Student: A glutamate near the end of a helix marks the site on this target, a STAS domain-containing protein from Acidobacteriota. The binder is a nanobody, numbered sequentially along its chain rather than by an antibody scheme.

The target sequence is: MLKISVVETHGQRRLVLEGKLAGPWTTEVEKAWRDAGSQLQGRKLIVDLSNVTLISADGKETLVRLMEEGAKFSCGDVLTKHVLKQLAQRDGCKP

The starting nanobody is: QVQLQESGGGLVQPGGSLRLSCAASGGDSTTFVMSWVRQAPGEGREWVSSIGLLRGTTFYADSVKGRFTIARDNVKNTLYLLMDSLKSDDTAVYYCAKGGFAGYPETFEHWGQGTQVTVSS

A model of the two together, with the target as the first chain:
Amino acid sequence: MLKISVVETHGQRRLVLEGKLAGPWTTEVEKAWRDAGSQLQGRKLIVDLSNVTLISADGKETLVRLMEEGAKFSCGDVLTKHVLKQLAQRDGCKP
Amino acid sequence: QVQLQESGGGLVQPGGSLRLSCAASGGDSTTFVMSWVRQAPGEGREWVSSIGLLRGTTFYADSVKGRFTIARDNVKNTLYLLMDSLKSDDTAVYYCAKGGFAGYPETFEHWGQGTQVTVSS
Repeated sequence: MLKISVVETHGQRRLVLEGKLAGPWTTEVEKAWRDAGSQLQGRKLIVDLSNVTLISADGKETLVRLMEEGAKFSCGDVLTKHVLKQLAQRDGCKP
Repeated sequence: QVQLQESGGGLVQPGGSLRLSCAASGGDSTTFVMSWVRQAPGEGREWVSSIGLLRGTTFYADSVKGRFTIARDNVKNTLYLLMDSLKSDDTAVYYCAKGGFAGYPETFEHWGQGTQVTVSS
């Protein structure tokens, strides 16, 4: 199960993902990303992976697609940092 | 710091072709998109094309689709824009940019100084 929410803060829109980035939920992430990016009005858009507990193979493919569209990622732990480093072949998380 | 230097602009007749180059140096570990943007005199910036740096996925504005080709050379760290079938309304300063969200130049993070393309009738 994956929970997807949008949080507005000063100067940022955060696409917050919680749970397992896998299976049918990857389609919902891509839809939410496109929706969140279409009305930024000068805000920064961050995909927040801090509460993601598992990233499947199809979840990893989704992250690569988002990276190539310009997504920036906030990582909360060693798991997500490691996965993004592997996918980007370098650090892929915002400090 | 990311540094971007465009070249290859010039004067060309309608129907002609040009290849623009953008030499990139420095790095940002969280940016995986490079783009071309143009600005005609007295107008706002118009996104032209973007390419993803991981798998080379390309994106084009409708106004240039089928006429322009974006490409990159990872060995030379150089971005290209091959422009064919040029029209007078393609006249603009062309900028190389890195980072941000493809299609939204207000989000782009690093910019070159630009190269002039003039298509004269």

How are its variants compared?

Tutor: Nothing is measured in a lab: the structures are predicted, and each effect is judged from the modelled interface. Every trial alters the running best and is compared with it. At first that is the starting nanobody, which has no reliable pose on the target.

Student: What does p.Tyr104Arg, in CDR3, do to binding?

Tutor: It strengthens predicted binding. The nanobody now takes up a defined position, with its Arg104 hydrogen bonding to the backbone of target Gly37. Arginine is well suited to reaching a backbone carbonyl, though the gain could also come from removing tyrosine. This variant becomes the running best.

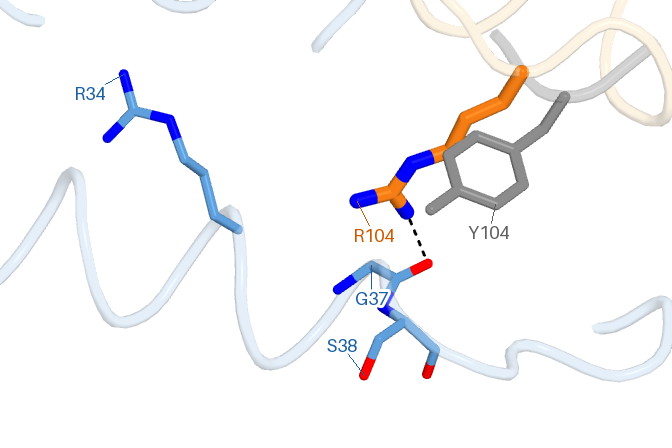
The p.Tyr104Arg substitution, with the old side chain in gray, the new one in orange, and target Arg34, Gly37 and Ser38 in blue. These views use one predicted model apiece and draw its polar contacts as dashes; a bond that most other predictions lack is treated as absent in the text.

Student: Is p.Leu54Asp, in CDR2, a favourable change?

Tutor: No, it is predicted to be unfavourable. Binder Leu54 rests against target Met67, Glu68 and Ala88, and its backbone hydrogen bonds to that glutamate. With aspartate, no dependable pose emerges. A negative charge probably fits poorly on a partly nonpolar patch beside another carboxylate. Leucine stays.

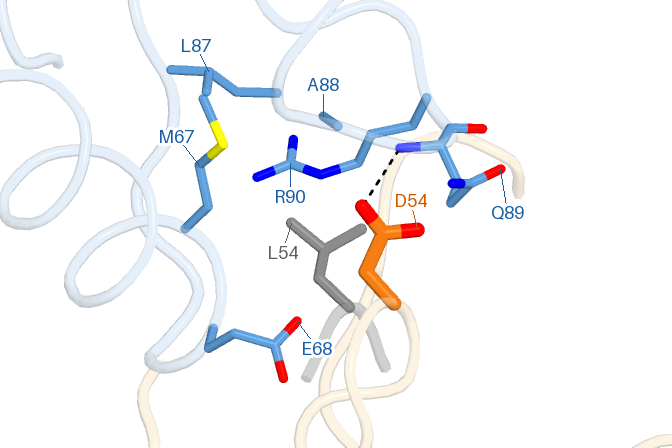
The p.Leu54Asp substitution, with target Met67, Glu68 and Ala88.

Student: Would the p.Gly100Leu variant, changed in CDR3, bind less well than the running best?

Tutor: Yes, far less well in the prediction. Binder Gly100 only grazes target Glu69 and Gly70, yet with leucine the nanobody cannot be placed reliably. There may be no room for a side chain, or the loop may need glycine's flexibility.

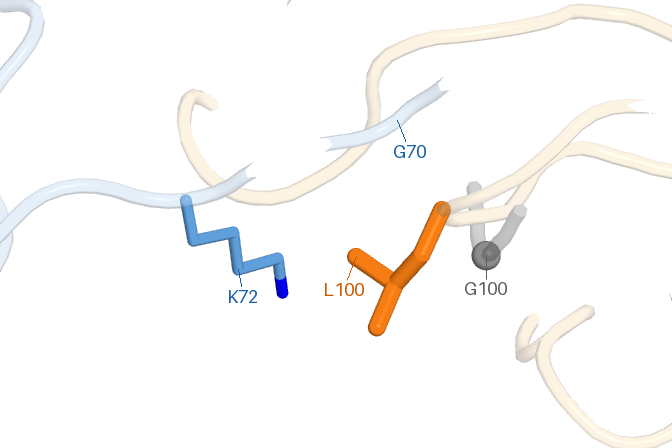
The p.Gly100Leu variant laid onto the earlier design's pose, with target Gly70 and Lys72.

Student: Tighter or looser binding after p.Gly52His, in CDR2?

Tutor: Much looser, as modelled. Binder Gly52 makes only glancing contact with target Glu68, and the histidine variant has no clear pose. A ring here plausibly crowds the loop where it approaches the glutamate, so glycine is kept.

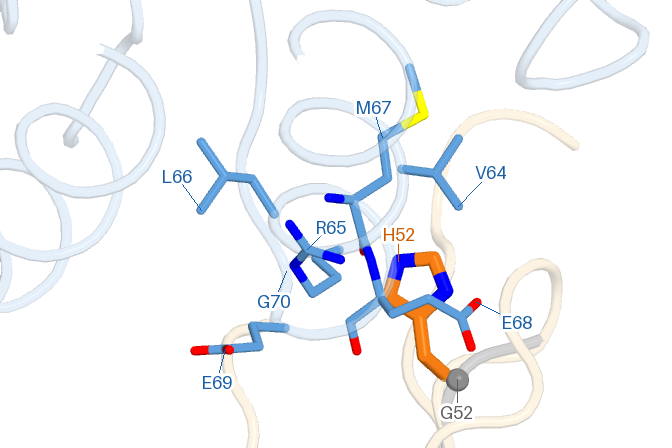
The p.Gly52His variant laid onto the earlier design's pose, with target residues Val64 through Gly70.

Student: Is p.Phe32Arg in CDR1, together with p.Leu54Trp in CDR2, likely to hurt the interaction?

Tutor: Yes, the pair is predicted to hurt it badly. Binder Phe32 lies against target Met67, Ala88 and Arg90, sharing the first two with binder Leu54. With both replaced, the pose becomes uncertain. Adding a charge and a bulky ring may spoil that shared patch, but this trial cannot divide the blame. Neither is kept.

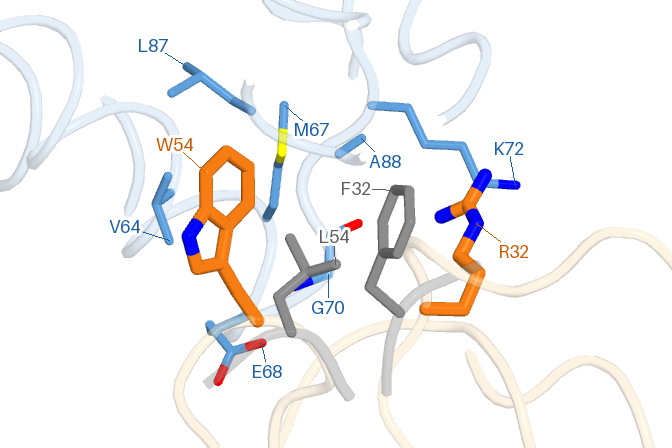
The variant with p.Phe32Arg and p.Leu54Trp laid onto the earlier design's pose, with target Met67, Glu68, Lys72 and Ala88.

Student: What does p.Leu54Phe do to binding?

Tutor: It weakens computed binding. Phenylalanine keeps the backbone hydrogen bond to target Glu68 and the contact with Ala88, but trades leucine's packing against target Met67 and Glu68 for Val64, Leu87 and Gln89. Both side chains are hydrophobic, so shape seems to matter too. Leucine stays.

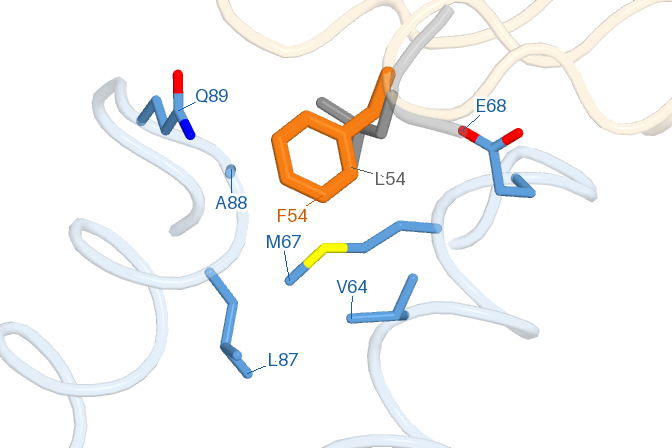
The p.Leu54Phe substitution, with target Val64, Met67, Glu68, Leu87, Ala88 and Gln89.

Student: Back in CDR3, is p.Arg104Asn favourable?

Tutor: It is predicted to be neutral. Arginine's hydrogen bond to the backbone of target Gly37 disappears, and the shorter asparagine hardly reaches that residue. The bond therefore appears to contribute little. With no gain, the running best keeps arginine.

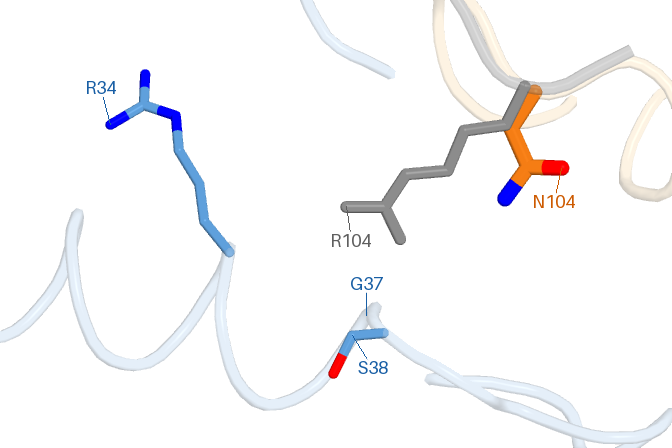
The p.Arg104Asn substitution, with target Arg34, Gly37 and Ser38.

Student: Would the p.Phe101Leu variant, also in CDR3, bind less well than the running best?

Tutor: No, it is expected to bind better. Phenylalanine contacts target Trp33, Leu40, Leu45 and Gly70, while leucine keeps only Trp33 and Gly70. The contacts alone do not explain the gain, though a smaller hydrophobic side chain may settle more easily beside the tryptophan. Leu101 joins Arg104 in the running best.

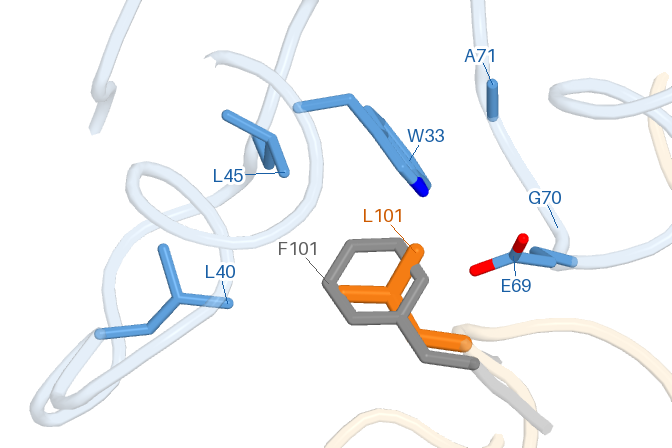
The p.Phe101Leu substitution, with target Trp33, Leu40, Leu45 and Gly70.

Student: Tighter or looser after p.Ser29Leu with p.Val33Gly, both in CDR1?

Tutor: Far looser, by prediction. The backbone of binder Ser29 hydrogen bonds to target Arg90, and binder Val33 leans on target Glu69. Neither replacement holds a steady contact. Binder Phe32 also leaves target Ala88 and Arg90, and binder Ala102 leaves target Glu69, although binder Phe59 picks up target Glu68. Such scattered changes suggest a shifted interface, which either substitution could cause. Both are dropped.

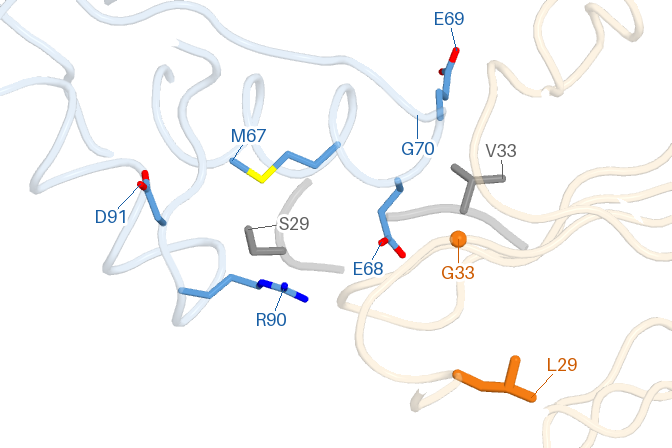
The p.Ser29Leu and p.Val33Gly substitutions, with target Glu68, Glu69 and Arg90.

Student: Is p.Asp28Thr, in the same loop, likely to hurt the interaction?

Tutor: No, the modelled interaction stays about the same. Aspartate and threonine both merely brush target Arg90. The aspartate forms no salt bridge with it, which may be why its charge is dispensable. The running best is unchanged.

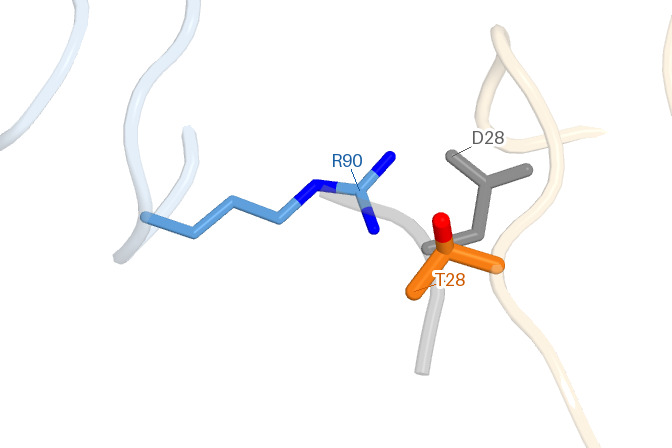
The p.Asp28Thr substitution, with target Arg90.

Student: What do p.Phe32Gly and p.Val33Pro, together in CDR1, do to binding?

Tutor: They strengthen it in the prediction. Binder Phe32 gives up its packing against target Met67, Ala88 and Arg90, leaving a glycine that just skims target Gly70. Proline rests on target Glu69, as valine does. The contacts do not account for the improvement; perhaps a flexible glycine beside a rigid proline gives the loop a better shape. Neither can be credited alone, and both enter the running best.

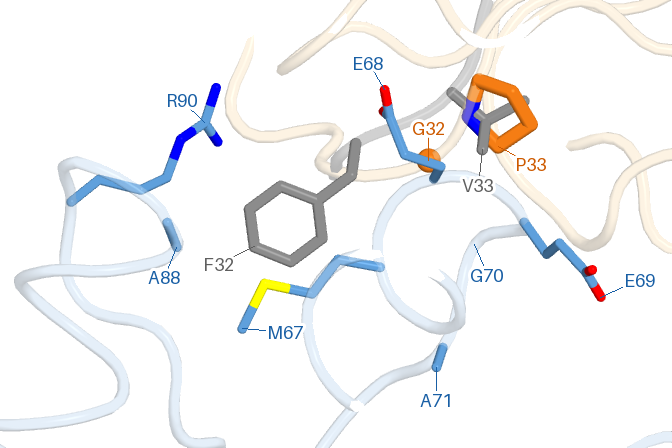
The p.Phe32Gly and p.Val33Pro substitutions, with target Met67, Glu69, Gly70, Ala88 and Arg90.

Student: Is p.Leu101Ser, in CDR3, a favourable change?

Tutor: No, it is computed to be unfavourable. Serine still touches target Trp33, and replaces leucine's packing against target Gly70 with a hydrogen bond to its backbone. Binder Phe59 also gains contact with target Glu68. These additions apparently cannot make up for the lost nonpolar surface beside the tryptophan, so leucine remains.

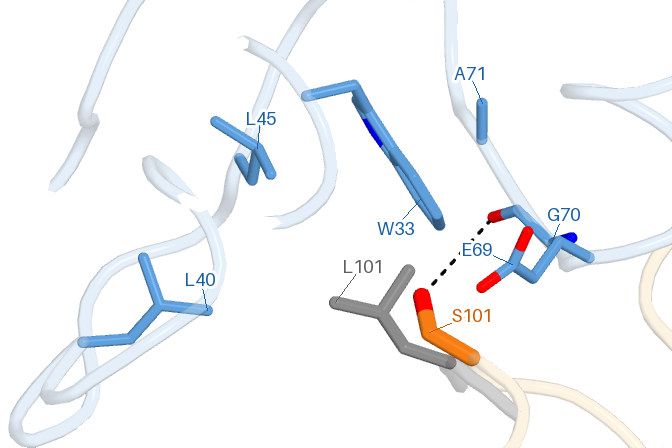
The p.Leu101Ser substitution, with target Trp33, Leu40, Leu45 and Gly70.

Student: Would the p.Thr57His variant, changed in CDR2, bind less well than the running best?

Tutor: Yes, less well, as modelled. Binder Thr57 sits against target Glu68 and hydrogen bonds to it through both backbone and side chain. Histidine keeps the packing and the backbone bond and reaches target Arg65, but loses the side-chain bond. The salt bridge between binder Glu109 and target Lys72 goes too. Threonine's small hydroxyl probably suits the glutamate better, and it is retained.

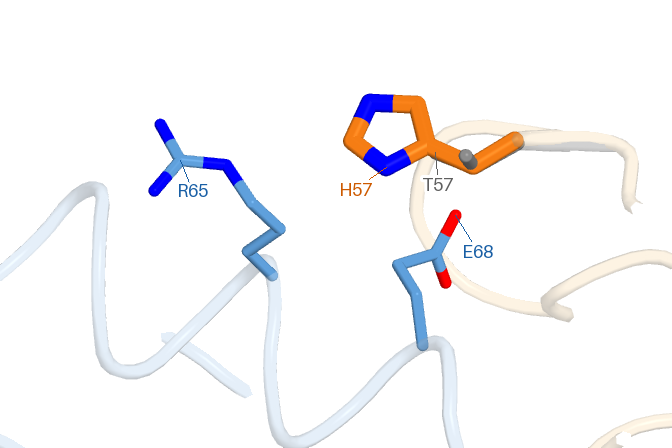
The p.Thr57His substitution, with target Arg65 and Glu68.

Student: Tighter or looser after p.Thr31Gln, in CDR1?

Tutor: Neither, really, in the prediction. Threonine lies at the fringe of target Lys72 and Arg90, whereas glutamine lies along Arg90 and hydrogen bonds to the backbone of target Asp91. The added contacts bring no clear benefit, possibly because ordering a flexible polar side chain costs as much as it returns. Threonine stays.

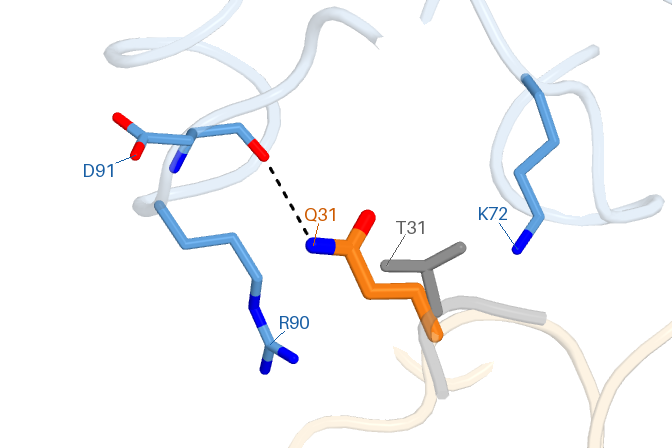
The p.Thr31Gln substitution, with target Lys72, Arg90 and Asp91.

Student: Is p.Arg104Thr, in CDR3, likely to hurt the interaction?

Tutor: No, predicted binding holds about steady. In the running best, arginine hydrogen bonds to the backbone of target Gly37 and lies across Gly37 and Ser38. Threonine makes no lasting contact, while binder Leu101 gains one with target Leu45. As with asparagine, arginine's contacts look dispensable, though it remains in place.

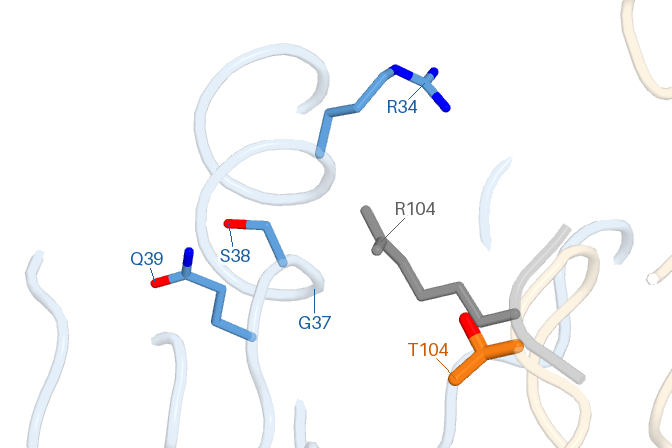
The p.Arg104Thr substitution, with target Arg34, Gly37, Ser38 and Gln39.

Student: What does p.Gly52Asn, in CDR2, do to binding?

Tutor: It greatly weakens predicted binding. Glycine sits just within reach of target Glu68, and with asparagine the nanobody has no trustworthy pose. Asparagine is smaller than histidine yet also fares very poorly, suggesting that this position needs glycine's tiny size or its backbone freedom.

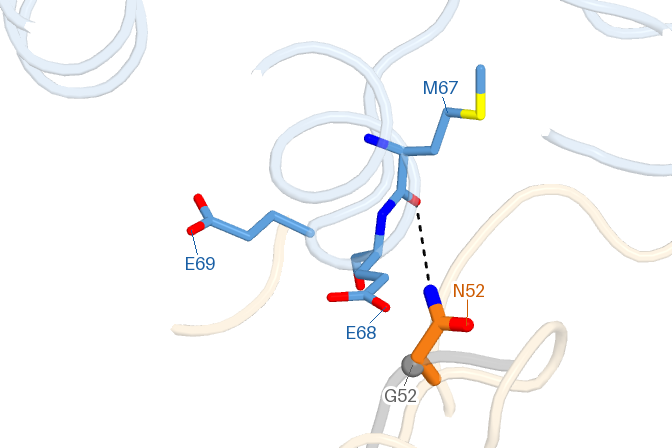
The p.Gly52Asn substitution, with target Met67, Glu68 and Glu69.

Student: Is p.Arg104Tyr favourable, now that other positions have changed?

Tutor: No, the prediction is unfavourable. Tyrosine still lies across target Gly37 and Ser38 but lacks arginine's hydrogen bond. Asparagine and threonine lack it too, without penalty, so the likelier problem is the bulky aromatic ring itself. Arginine is kept.

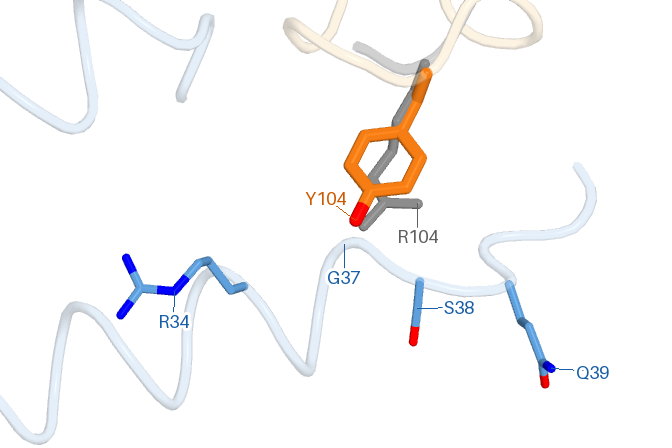
The p.Arg104Tyr substitution, with target Arg34, Gly37, Ser38 and Gln39.

Student: Would the p.Gly32Arg variant, changed in CDR1, bind less well than the running best?

Tutor: Yes, it is expected to bind far less well. Where glycine lightly touches target Gly70, arginine brings a positive charge close to target Lys72. Binder Pro33 gains contact with target Gly70, but binder Leu53 loses its backbone hydrogen bond to target Glu68. Repulsion and bulk may both unsettle the neighbouring CDR2. Glycine stays.

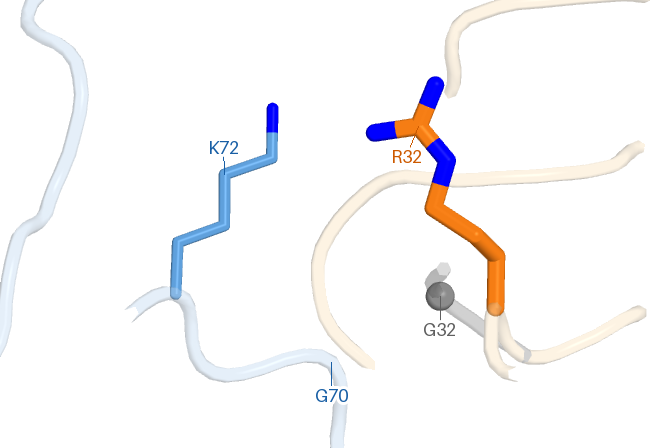
The p.Gly32Arg substitution, with target Gly70 and Lys72.

Student: Tighter or looser after p.Gly32Tyr?

Tutor: Looser, as computed. Tyrosine finds no stable contact in place of glycine's light touch on target Gly70. Binder Pro33 comes away from target Glu69, and binder Leu53 again loses its bond to target Glu68. Bulk alone thus seems disruptive here, and charge may explain why arginine does more harm.

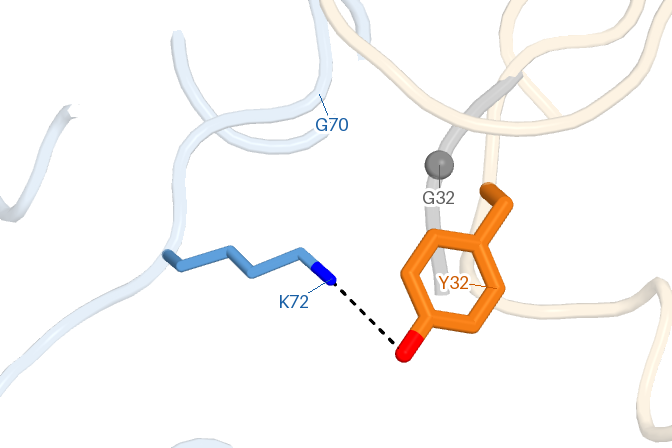
The p.Gly32Tyr substitution, with target Gly70 and Lys72.

Student: Which design ranks best overall?

Tutor: The one carrying p.Phe32Gly, p.Val33Pro, p.Phe101Leu and p.Tyr104Arg. Its predicted binding is far better than that of the starting nanobody, with moderate confidence in the modelled interface.

Its sequence is: QVQLQESGGGLVQPGGSLRLSCAASGGDSTTGPMSWVRQAPGEGREWVSSIGLLRGTTFYADSVKGRFTIARDNVKNTLYLLMDSLKSDDTAVYYCAKGGLAGRPETFEHWGQGTQVTVSS

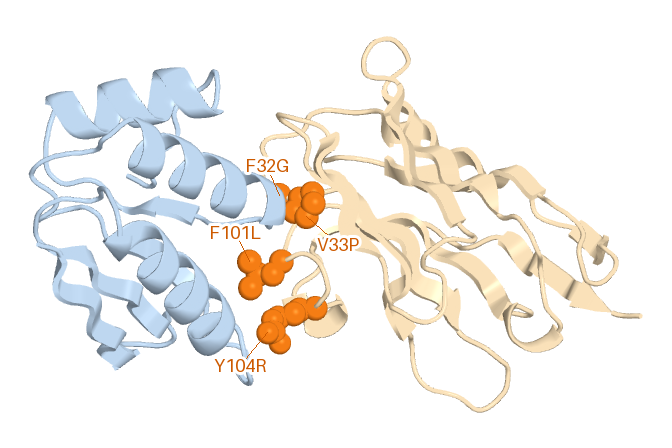
The whole final complex, with the target in pale blue, the binder in pale orange and the side chains that differ from the start as orange spheres.

Student: What does this target want from a binder?

Tutor: The predictions favour a CDR2 wrapped around target Glu68, with backbone hydrogen bonds from binder Leu53 through Thr57 and another from the Thr57 hydroxyl. That loop does best with glycine at 52, threonine at 57, and leucine at 54 against target Met67 and Ala88.

Next door, target Glu69 is covered by binder Pro33, Phe59 and Ala102, the last also bonding to it backbone to backbone. Binder Gly32 and Pro33 are favoured as a pair. CDR3 prefers glycine at 100 and a medium-sized hydrophobic residue at 101, against target Trp33. Salt bridges join binder Arg55 to target Glu61 and binder Glu109 to target Lys72, though no trial tests them directly. Binder positions 28 and 31 tolerate the polar alternatives tried, and 104 accepts arginine, asparagine or threonine.

On the binder, the predictions argue against larger residues in place of the glycines at 32, 52 and 100, including a positive charge near target Lys72. They also disfavour aspartate or phenylalanine at 54, histidine at 57, serine at 101 and tyrosine at 104. Overall, they favour preserving the close fit of the loops around target Glu68 and Glu69 over simply adding contacts.